Designing a small protein to bind QatB: questions and answers on one interface

The target is QatB, a protein of the bacterial Qat anti-phage system: MAPAGRFRATNVNLGEWARTGDRGQLKRGMGHYVAKGYAGSSTATRRMASTAQTANSLFTALGGGAANSFAAPGAPLDPALTASMSADEIMDAVVEAVRPVDGTQDSEANRAAIMDALSDVLTEFPDADLRNLLPEQREVAIERFVAADIFRRVDLDIGAKVLAKAPTAAAGMGRMREMRDFVREHVSEAFRKVRAAGQTFVASRVTQIVQMAIRETFTVFESYVE
The starting binder, a minibinder of 82 residues: SRKTRRRRFRANLHLVRYYAEKLLDHFNFSDFEEVYEVMKDLIKDDFEDGGFSDEENRERKERYRRHIRRMFDEYKRRKRRR

Co-folded model of the target and the binder:
Amino acid sequence: MAPAGRFRATNVNLGEWARTGDRGQLKRGMGHYVAKGYAGSSTATRRMASTAQTANSLFTALGGGAANSFAAPGAPLDPALTASMSADEIMDAVVEAVRPVDGTQDSEANRAAIMDALSDVLTEFPDADLRNLLPEQREVAIERFVAADIFRRVDLDIGAKVLAKAPTAAAGMGRMREMRDFVREHVSEAFRKVRAAGQTFVASRVTQIVQMAIRETFTVFESYVE
Amino acid sequence: SRKTRRRRFRANLHLVRYYAEKLLDHFNFSDFEEVYEVMKDLIKDDFEDGGFSDEENRERKERYRRHIRRMFDEYKRRKRRR
């Protein structure tokens, strides 16, 4: 259980944003979420170590069969076994291979974030083959997974407060969508900065790249409350 | 391909369930149309695109509507017990 009051400043700012739509208060709320909710960007990043590990597993699972036949344990889905699967079966197989059910909230949040990421990939790339995503498509999948995981953690911690403060149901749900987009925008920019710093998005570096992107995201959030 | 579009339908139902659950858990509604209008606007941009035929989009929307209806009926049933 989180310590009492650690989200007080977060809830004040996000509550006012929920009521008014003032984006400045969304920014300050997310800043306090990191600074006070998690005691800073470094601690928040460490709390998401499982997300970086899951992202690496997801990247591997979405690789190609033949190109990955010599991969280490945790290799992508077996092409021979998946050749006859429907789209739904492949998505289920990806989730189970990457983050099997273990009864924890972290596992369920990761599983939901994987589904969100796969949905985003198929929306953005309608002809994508989840058994063998192209390199660009795999990068998008990882970025969307990280964004979805962060958003769902924020929602679990404070989403009810946002909805309670919204003036109408439509406004409340619009705020949740805006927050999701806000997180997605920041995560996308963080990955762009990490790549610009010379990181090559390959299987052996996915965990490190994701940790760097999460840290960058939280550093930017924290900067909103100096 | 049609297999890809079926994956998006199921993935989209996961997200529809998530948003509908949030909506019904935190707000009060007297009828289904109020819920559906909020849900329709909320998810339209995420799931509806030109990559589907008009028939496929109609089928997607009807599937979403039926799922939201089931969630609303359960919500209404729980409210009568309070």

Where does the binder sit? On the target, the site is mostly helical. One part runs through A83, A87, D88 and M91, another through M115, D116, S119, L122 and T123, with P126 and D127 in a loop beside it. A third part holds F151, R152, D155 and L163, and a fourth holds A169, A170, M173, M176, R177 and R180. It mixes greasy patches with both acidic and basic side chains.

How does the starting design meet it? The binder's N-terminal loop lies near target residues A87, L122 and P126. Its helix 1 carries H14, Y18, Y19, K22, L23 and H26 across the site, F27 follows in a loop, and helix 2 adds V38 and L42. All structures and effects here are computed, by comparing how a structure prediction model rates each interface, and none is measured. The starting design is the first current lead.

What happens with the mutation Y19V? Y19 sits in the binder's helix 1, with its aromatic ring against the target's M173. Valine is much smaller and has no ring.
Result: The mutant is expected to be a much weaker binder, and the current lead stays. The model no longer places V19 with any confidence, so there are no new contacts to read. Valine is probably too small to fill the space of the tyrosine.

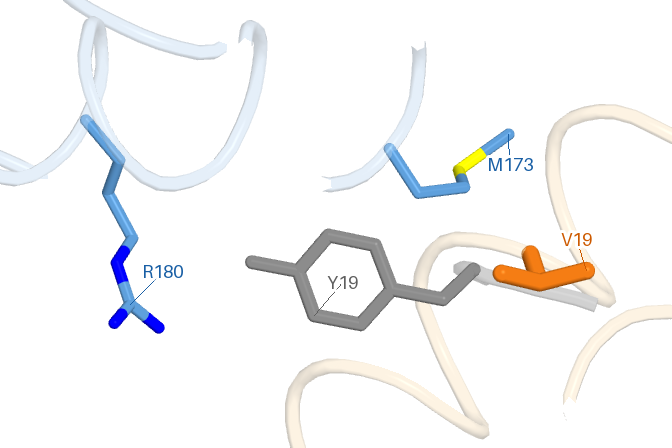
Close-up of Y19V, with the old side chain gray, the new one orange and target residues M173 and R180 blue. Only one of the repeated predictions is pictured each time, with dashes for its possible hydrogen bonds; the text counts only contacts that most of the models share.

What if two aromatic residues change together, in Y18F/F27Y? In helix 1, Y18 touches the target's F151 and R152 and hydrogen-bonds to D155. In the loop after that helix, F27 rests on L163 and A169. One mutation removes a hydroxyl and the other adds one.
Result: The pair is predicted to be beneficial, and this mutant becomes the current lead. F18 keeps F151 and R152 but gives up the hydrogen bond to D155. Y27 keeps both its neighbors and adds a hydrogen bond to the backbone of L163. That new bond may be what helps, but the two mutations are not separated here.

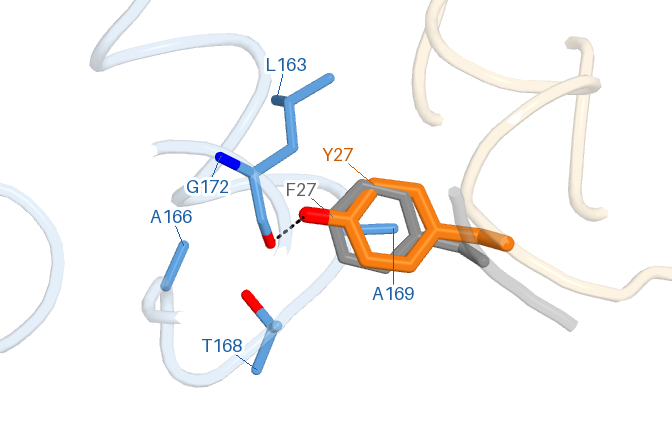
Close-up of F27Y, with target residues L163, A166, T168, A169 and G172.

Can a proline replace a well-connected histidine, in H14P? H14 lies near the start of helix 1. It touches the target's M115 and D116, and hydrogen-bonds to D116, R152 and the backbone of A112.
Result: H14P is predicted to be helpful, and it is carried forward. P14 touches M115 and S119, and the binder shifts. R8 now forms a salt bridge with D127 and F9 reaches M91 and S119, while the backbone of L42 loses its hydrogen bond to R177. The gains in the N-terminal loop may outweigh the lost polar contacts, though the contacts alone don't settle it.

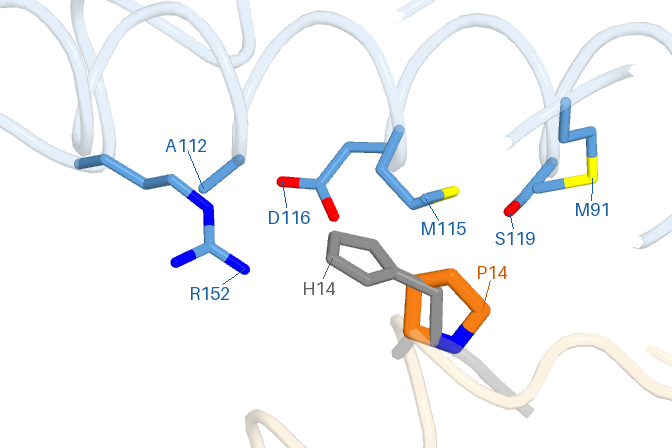
Close-up of H14P, with target residues M91, A112, M115, D116, S119 and R152.

What does H26N/D46E do? H26, late in helix 1, touches the target's L163 and A164 and hydrogen-bonds to the backbone of A164. D46, in helix 2, is only marginally in reach of T123. Asparagine is smaller than histidine, and glutamate is one carbon longer than aspartate.
Result: The double mutant is predicted to be neutral, so the current lead is kept. N26 still touches L163 but not A164, E46 is as marginal as D46 was, and R7 gains a hydrogen bond to the backbone of M85. A neutral total could hide two effects that cancel.

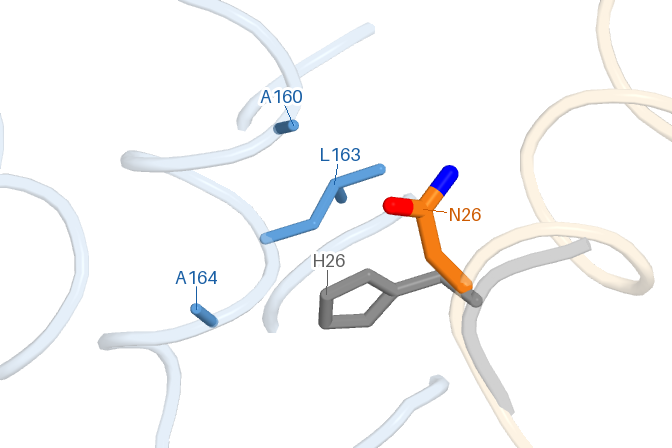
Close-up of H26N, with target residues A160, L163 and A164.

Does the site prefer grease to charge at position 22, in K22L? K22, in the middle of helix 1, forms a salt bridge with the target's D155 and lies along L163 and M173.
Result: K22L is predicted to be strongly deleterious, and the lead is unchanged. The binder takes up a different pose, in which L22 touches F151, M173 and M176. Leucine finds greasy neighbors but cannot pair with the negative charge of D155, which is the likely cost.

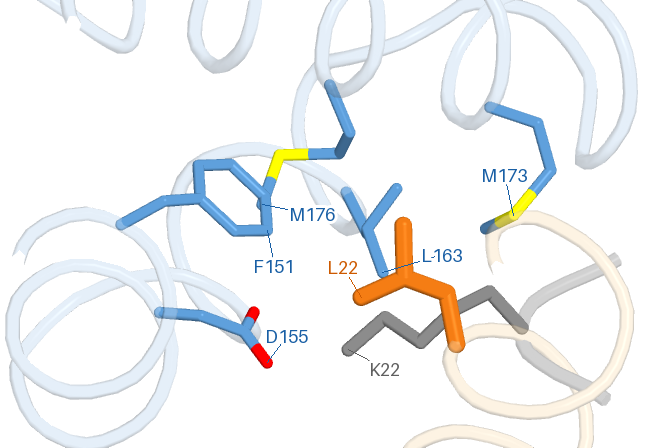
Close-up of K22L, with target residues F151, D155, L163, M173 and M176.

What does D46E do by itself? The charge stays the same and the side chain grows slightly, at a position with only a marginal contact to T123.
Result: This mutant is expected to be a weaker binder, and it is not kept. E46 has no lasting contact with the target. The pose shifts, R8 loses its salt bridge with D127, and F9 loses M91 and S119. The backbones of A11 and L42 gain hydrogen bonds to S119 and R177, and L15 reaches R180. The harm seems to come through the shift, but why so small a change causes one is not clear from the contacts.

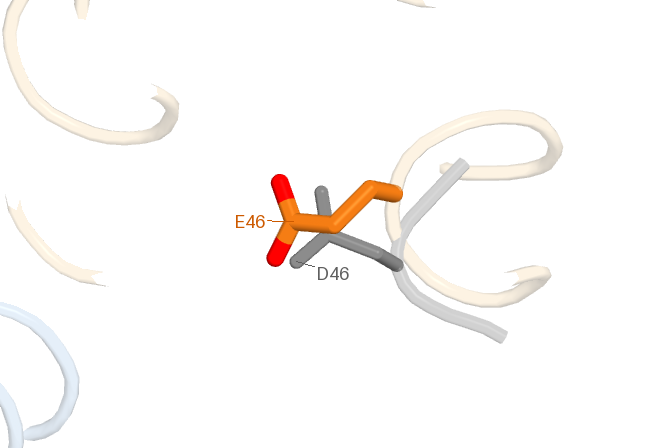
Close-up of D46E, the old binder laid onto the new pose, with no target residue close enough to be drawn.

Would a long positive side chain help near acidic residues, in N12R? N12 sits in the N-terminal loop against the target's S119, not far from D120.
Result: N12R is predicted to be harmful, and the lead holds. R12 does form a salt bridge with D120 and also hydrogen-bonds to T123. R7 and R10 gain contacts with A87 and D88 as well. Yet the pose shifts, and the R8 salt bridge with D127 is lost along with F9's contacts to M91 and S119. The larger arginine probably gains its charge pair at the expense of its neighbors.

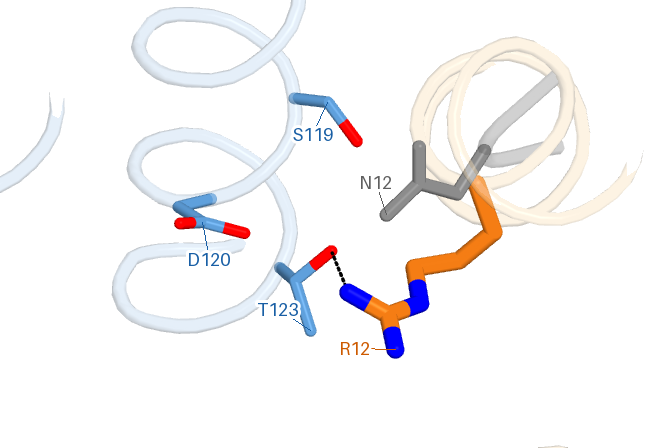
Close-up of N12R, with target residues S119, D120 and T123.

Is the ring enough at position 19, in Y19F? Y19 now touches the target's M173 and R177, and phenylalanine differs from it only by the missing hydroxyl.
Result: The mutant is expected to be a far weaker binder, and the lead remains. F19 touches M176 and R177 instead, and F9 loses M91, S119 and L122 as the pose shifts. L15 and L42 pick up contacts with R180 and R177, which do not make up for it. The polar hydroxyl seems to matter here, although no hydrogen bond from it is seen in the lead.

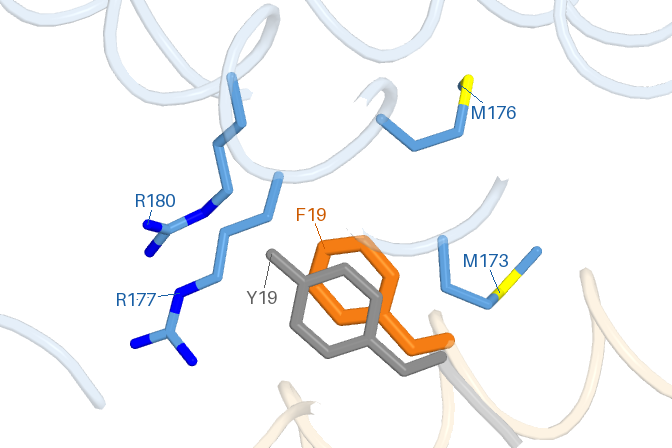
Close-up of Y19F, with target residues M173, M176, R177 and R180.

Could a charged residue take over at position 27, in Y27R? Y27 touches the target's L163 and A169 and hydrogen-bonds to the backbone of L163.
Result: Y27R is predicted to be severely harmful, and it is dropped. The model finds no placement it trusts for R27. A positive charge is probably a poor match for the greasy L163 and A169.

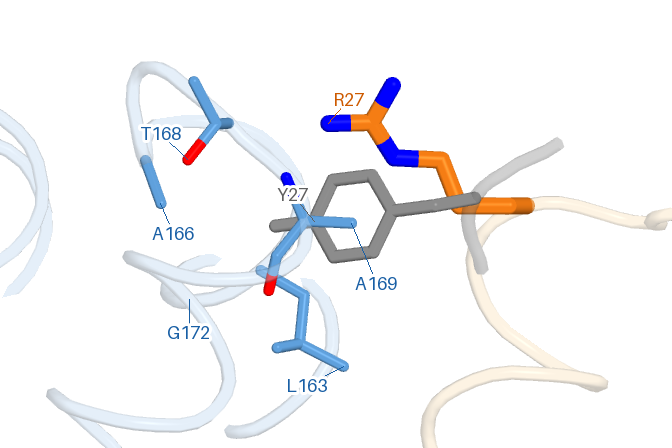
Close-up of Y27R, with target residues L163, A166, T168, A169 and G172.

Does a bigger greasy residue improve helix 2, in L42F? L42 rests on the target's M173.
Result: L42F is predicted to be strongly deleterious, and the lead stays. F42 touches more of the target, namely M173, G174 and R177, and its backbone hydrogen-bonds to R177. Meanwhile R8 loses D127, and F9 loses S119 and L122. The ring is likely too bulky to fit without disturbing contacts elsewhere.

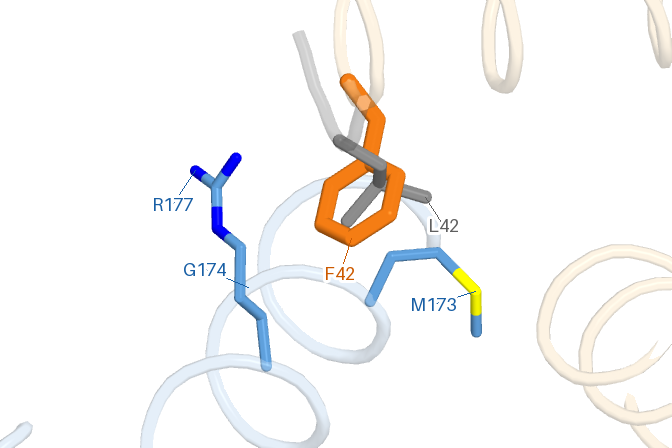
Close-up of L42F, with target residues M173, G174 and R177.

And what of the same swap in helix 1, L15F? L15 comes only marginally near the target's R180.
Result: Again the mutant is expected to be a much weaker binder, and it is set aside. F15 does rest on R180, and R10 forms a salt bridge with D88, but the pose shifts. R8 loses D127, and F9 loses M91 and S119. Extra bulk is the likely problem here too.

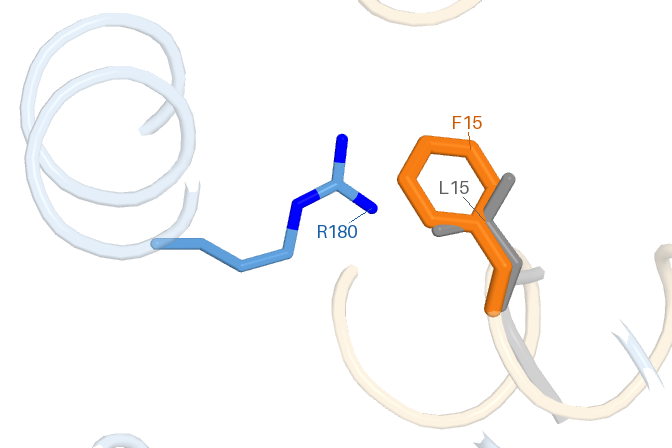
Close-up of L15F, with target residue R180.

Will a plain greasy side chain do at position 27, in Y27L? Leucine suits L163 and A169 in polarity, but it has neither a ring nor a hydroxyl.
Result: Y27L is predicted to be very harmful, and the lead is unchanged. L27 has no reliable placement. Grease alone does not seem to replace what tyrosine offers.

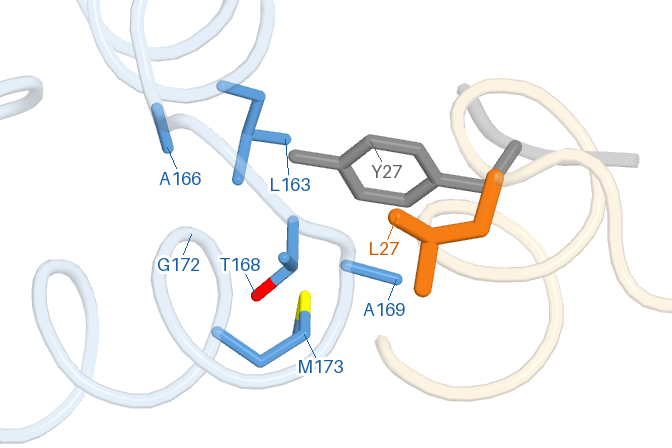
Close-up of Y27L, the variant laid onto the earlier design's pose, with target residues L163, A166, T168, A169, G172 and M173.

Can F52 become a lysine, in F52K? F52 lies in a loop beyond helix 2, against the target's T123 and P126.
Result: F52K is predicted to be highly deleterious, and it goes no further. K52 has no lasting contact with the target. T4 moves onto P126, R10 pairs with D88 and the backbone of A11 bonds to S119, but R8 loses D127 and F9 loses M91 and S119. Lysine probably cannot replace the aromatic contact with P126.

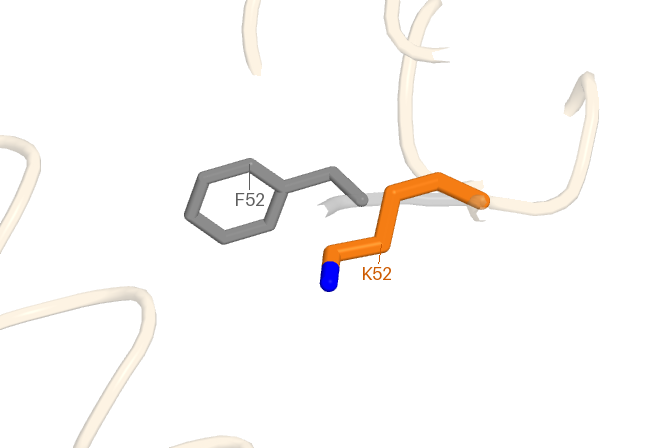
Close-up of F52K, the old binder laid onto the new pose, with no target residue close enough to be drawn.

Is a long, flexible side chain better at position 27, in Y27M? Methionine is greasy, but it too lacks the ring and hydroxyl.
Result: This mutant is expected to be a far weaker binder, and the lead is kept. M27 touches A169 only, without L163 or the hydrogen bond to its backbone. The pose shifts, costing R8 its salt bridge with D127 and F9 its contacts with M91 and S119. Losing the tyrosine's polar bond is a likely part of the harm.

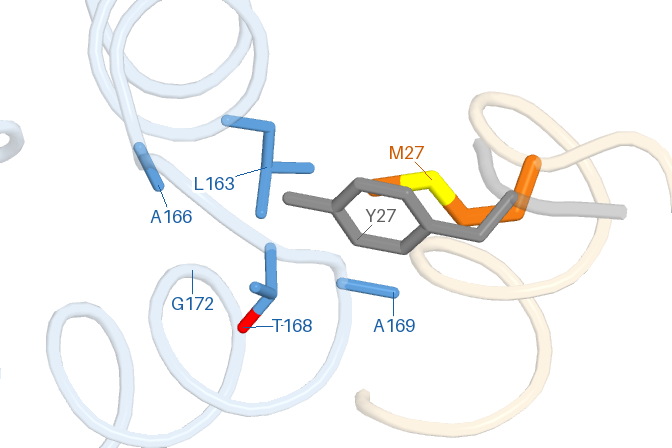
Close-up of Y27M, with target residues L163, A166, T168, A169 and G172.

Could a small residue with a hydroxyl serve at position 19, in Y19T? Threonine keeps a hydroxyl but not the ring that meets M173 and R177.
Result: Y19T is predicted to be strongly harmful, and the lead stands. T19 touches M173 alone. F18 turns to M173 and M176 and loses R152, while R8 loses D127. Threonine is probably too small, so a hydroxyl without the ring is not enough.

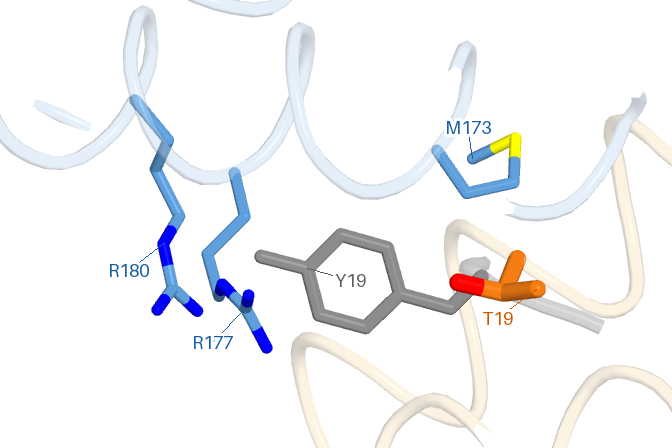
Close-up of Y19T, with target residues M173, R177 and R180.

What does H26N do without D46E? H26 still touches L163 and A164 and hydrogen-bonds to the backbone of A164.
Result: H26N is predicted to be beneficial, and it becomes the current lead. N26 touches only L163, but Y19 gains a hydrogen bond to R180 and R7 reaches S86. These gains may explain the benefit, since position 26 itself makes fewer contacts. The earlier neutral pair now looks like a helpful mutation offset by a harmful one.

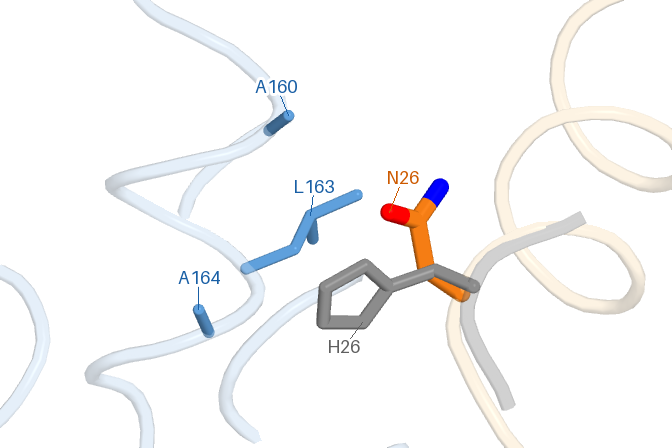
Close-up of H26N, with target residues A160, L163 and A164.

Can methionine stand in for F9, in F9M? F9, in the N-terminal loop, touches the target's M91, S119, L122 and T123.
Result: F9M is expected to be a weaker binder, and it is not adopted. M9 has no lasting contact with the target. R7 loses S86 and its backbone bond to A87, and R8 loses D127. Methionine is greasy too, so the aromatic ring is probably what this pocket favors.

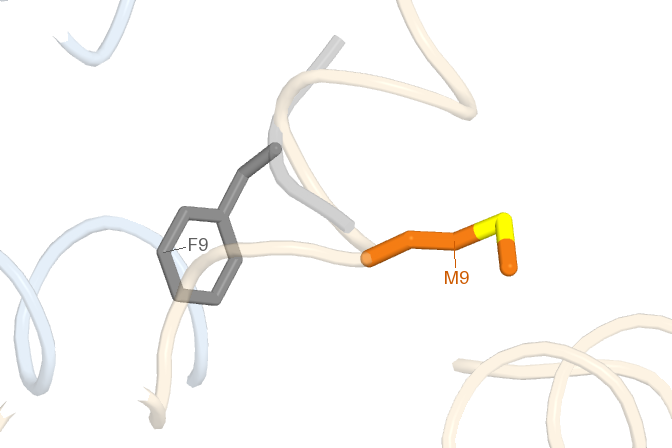
Close-up of F9M, the old binder laid onto the new pose, with no target residue close enough to be drawn.

Which design is the overall best? It is the one carrying Y18F, F27Y, H14P and H26N, and it is predicted to be a far stronger binder than the starting design.
The final design: SRKTRRRRFRANLPLVRFYAEKLLDNYNFSDFEEVYEVMKDLIKDDFEDGGFSDEENRERKERYRRHIRRMFDEYKRRKRRR

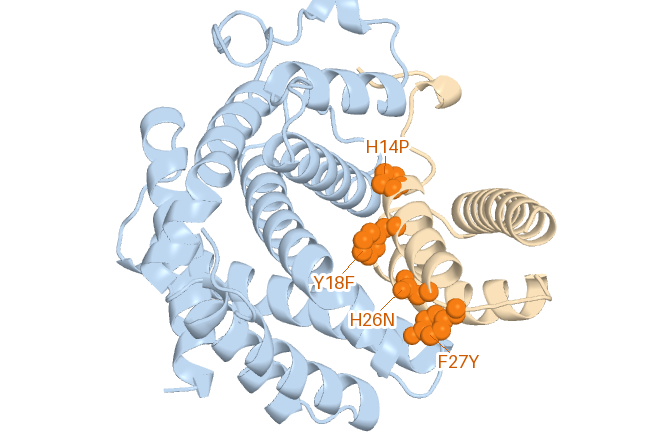
The whole final complex, with the target pale blue, the binder pale orange and the side chains that differ from the start shown as orange spheres.

What does this target want from a binder? The predictions favor tyrosine at position 19, against M173, R177 and R180, since valine, phenylalanine and threonine all fall far behind. They favor tyrosine at 27 over arginine, leucine and methionine, but its advantage over the original phenylalanine was only seen together with Y18F. Position 22 wants a positive charge facing D155, and leucine fails there. Positions 9 and 52 want an aromatic ring, against M91 and L122 and against P126. Leucine is favored over phenylalanine at 15 and 42, where added bulk is costly. Proline at 14 and asparagine at 26 are favored over histidine, although they make fewer direct contacts. Arginine at 12 and glutamate at 46 are best avoided. Many of the weaker mutants also lose the R8 salt bridge with D127 or part of F9's contacts, so a new contact is worth little if it disturbs that loop.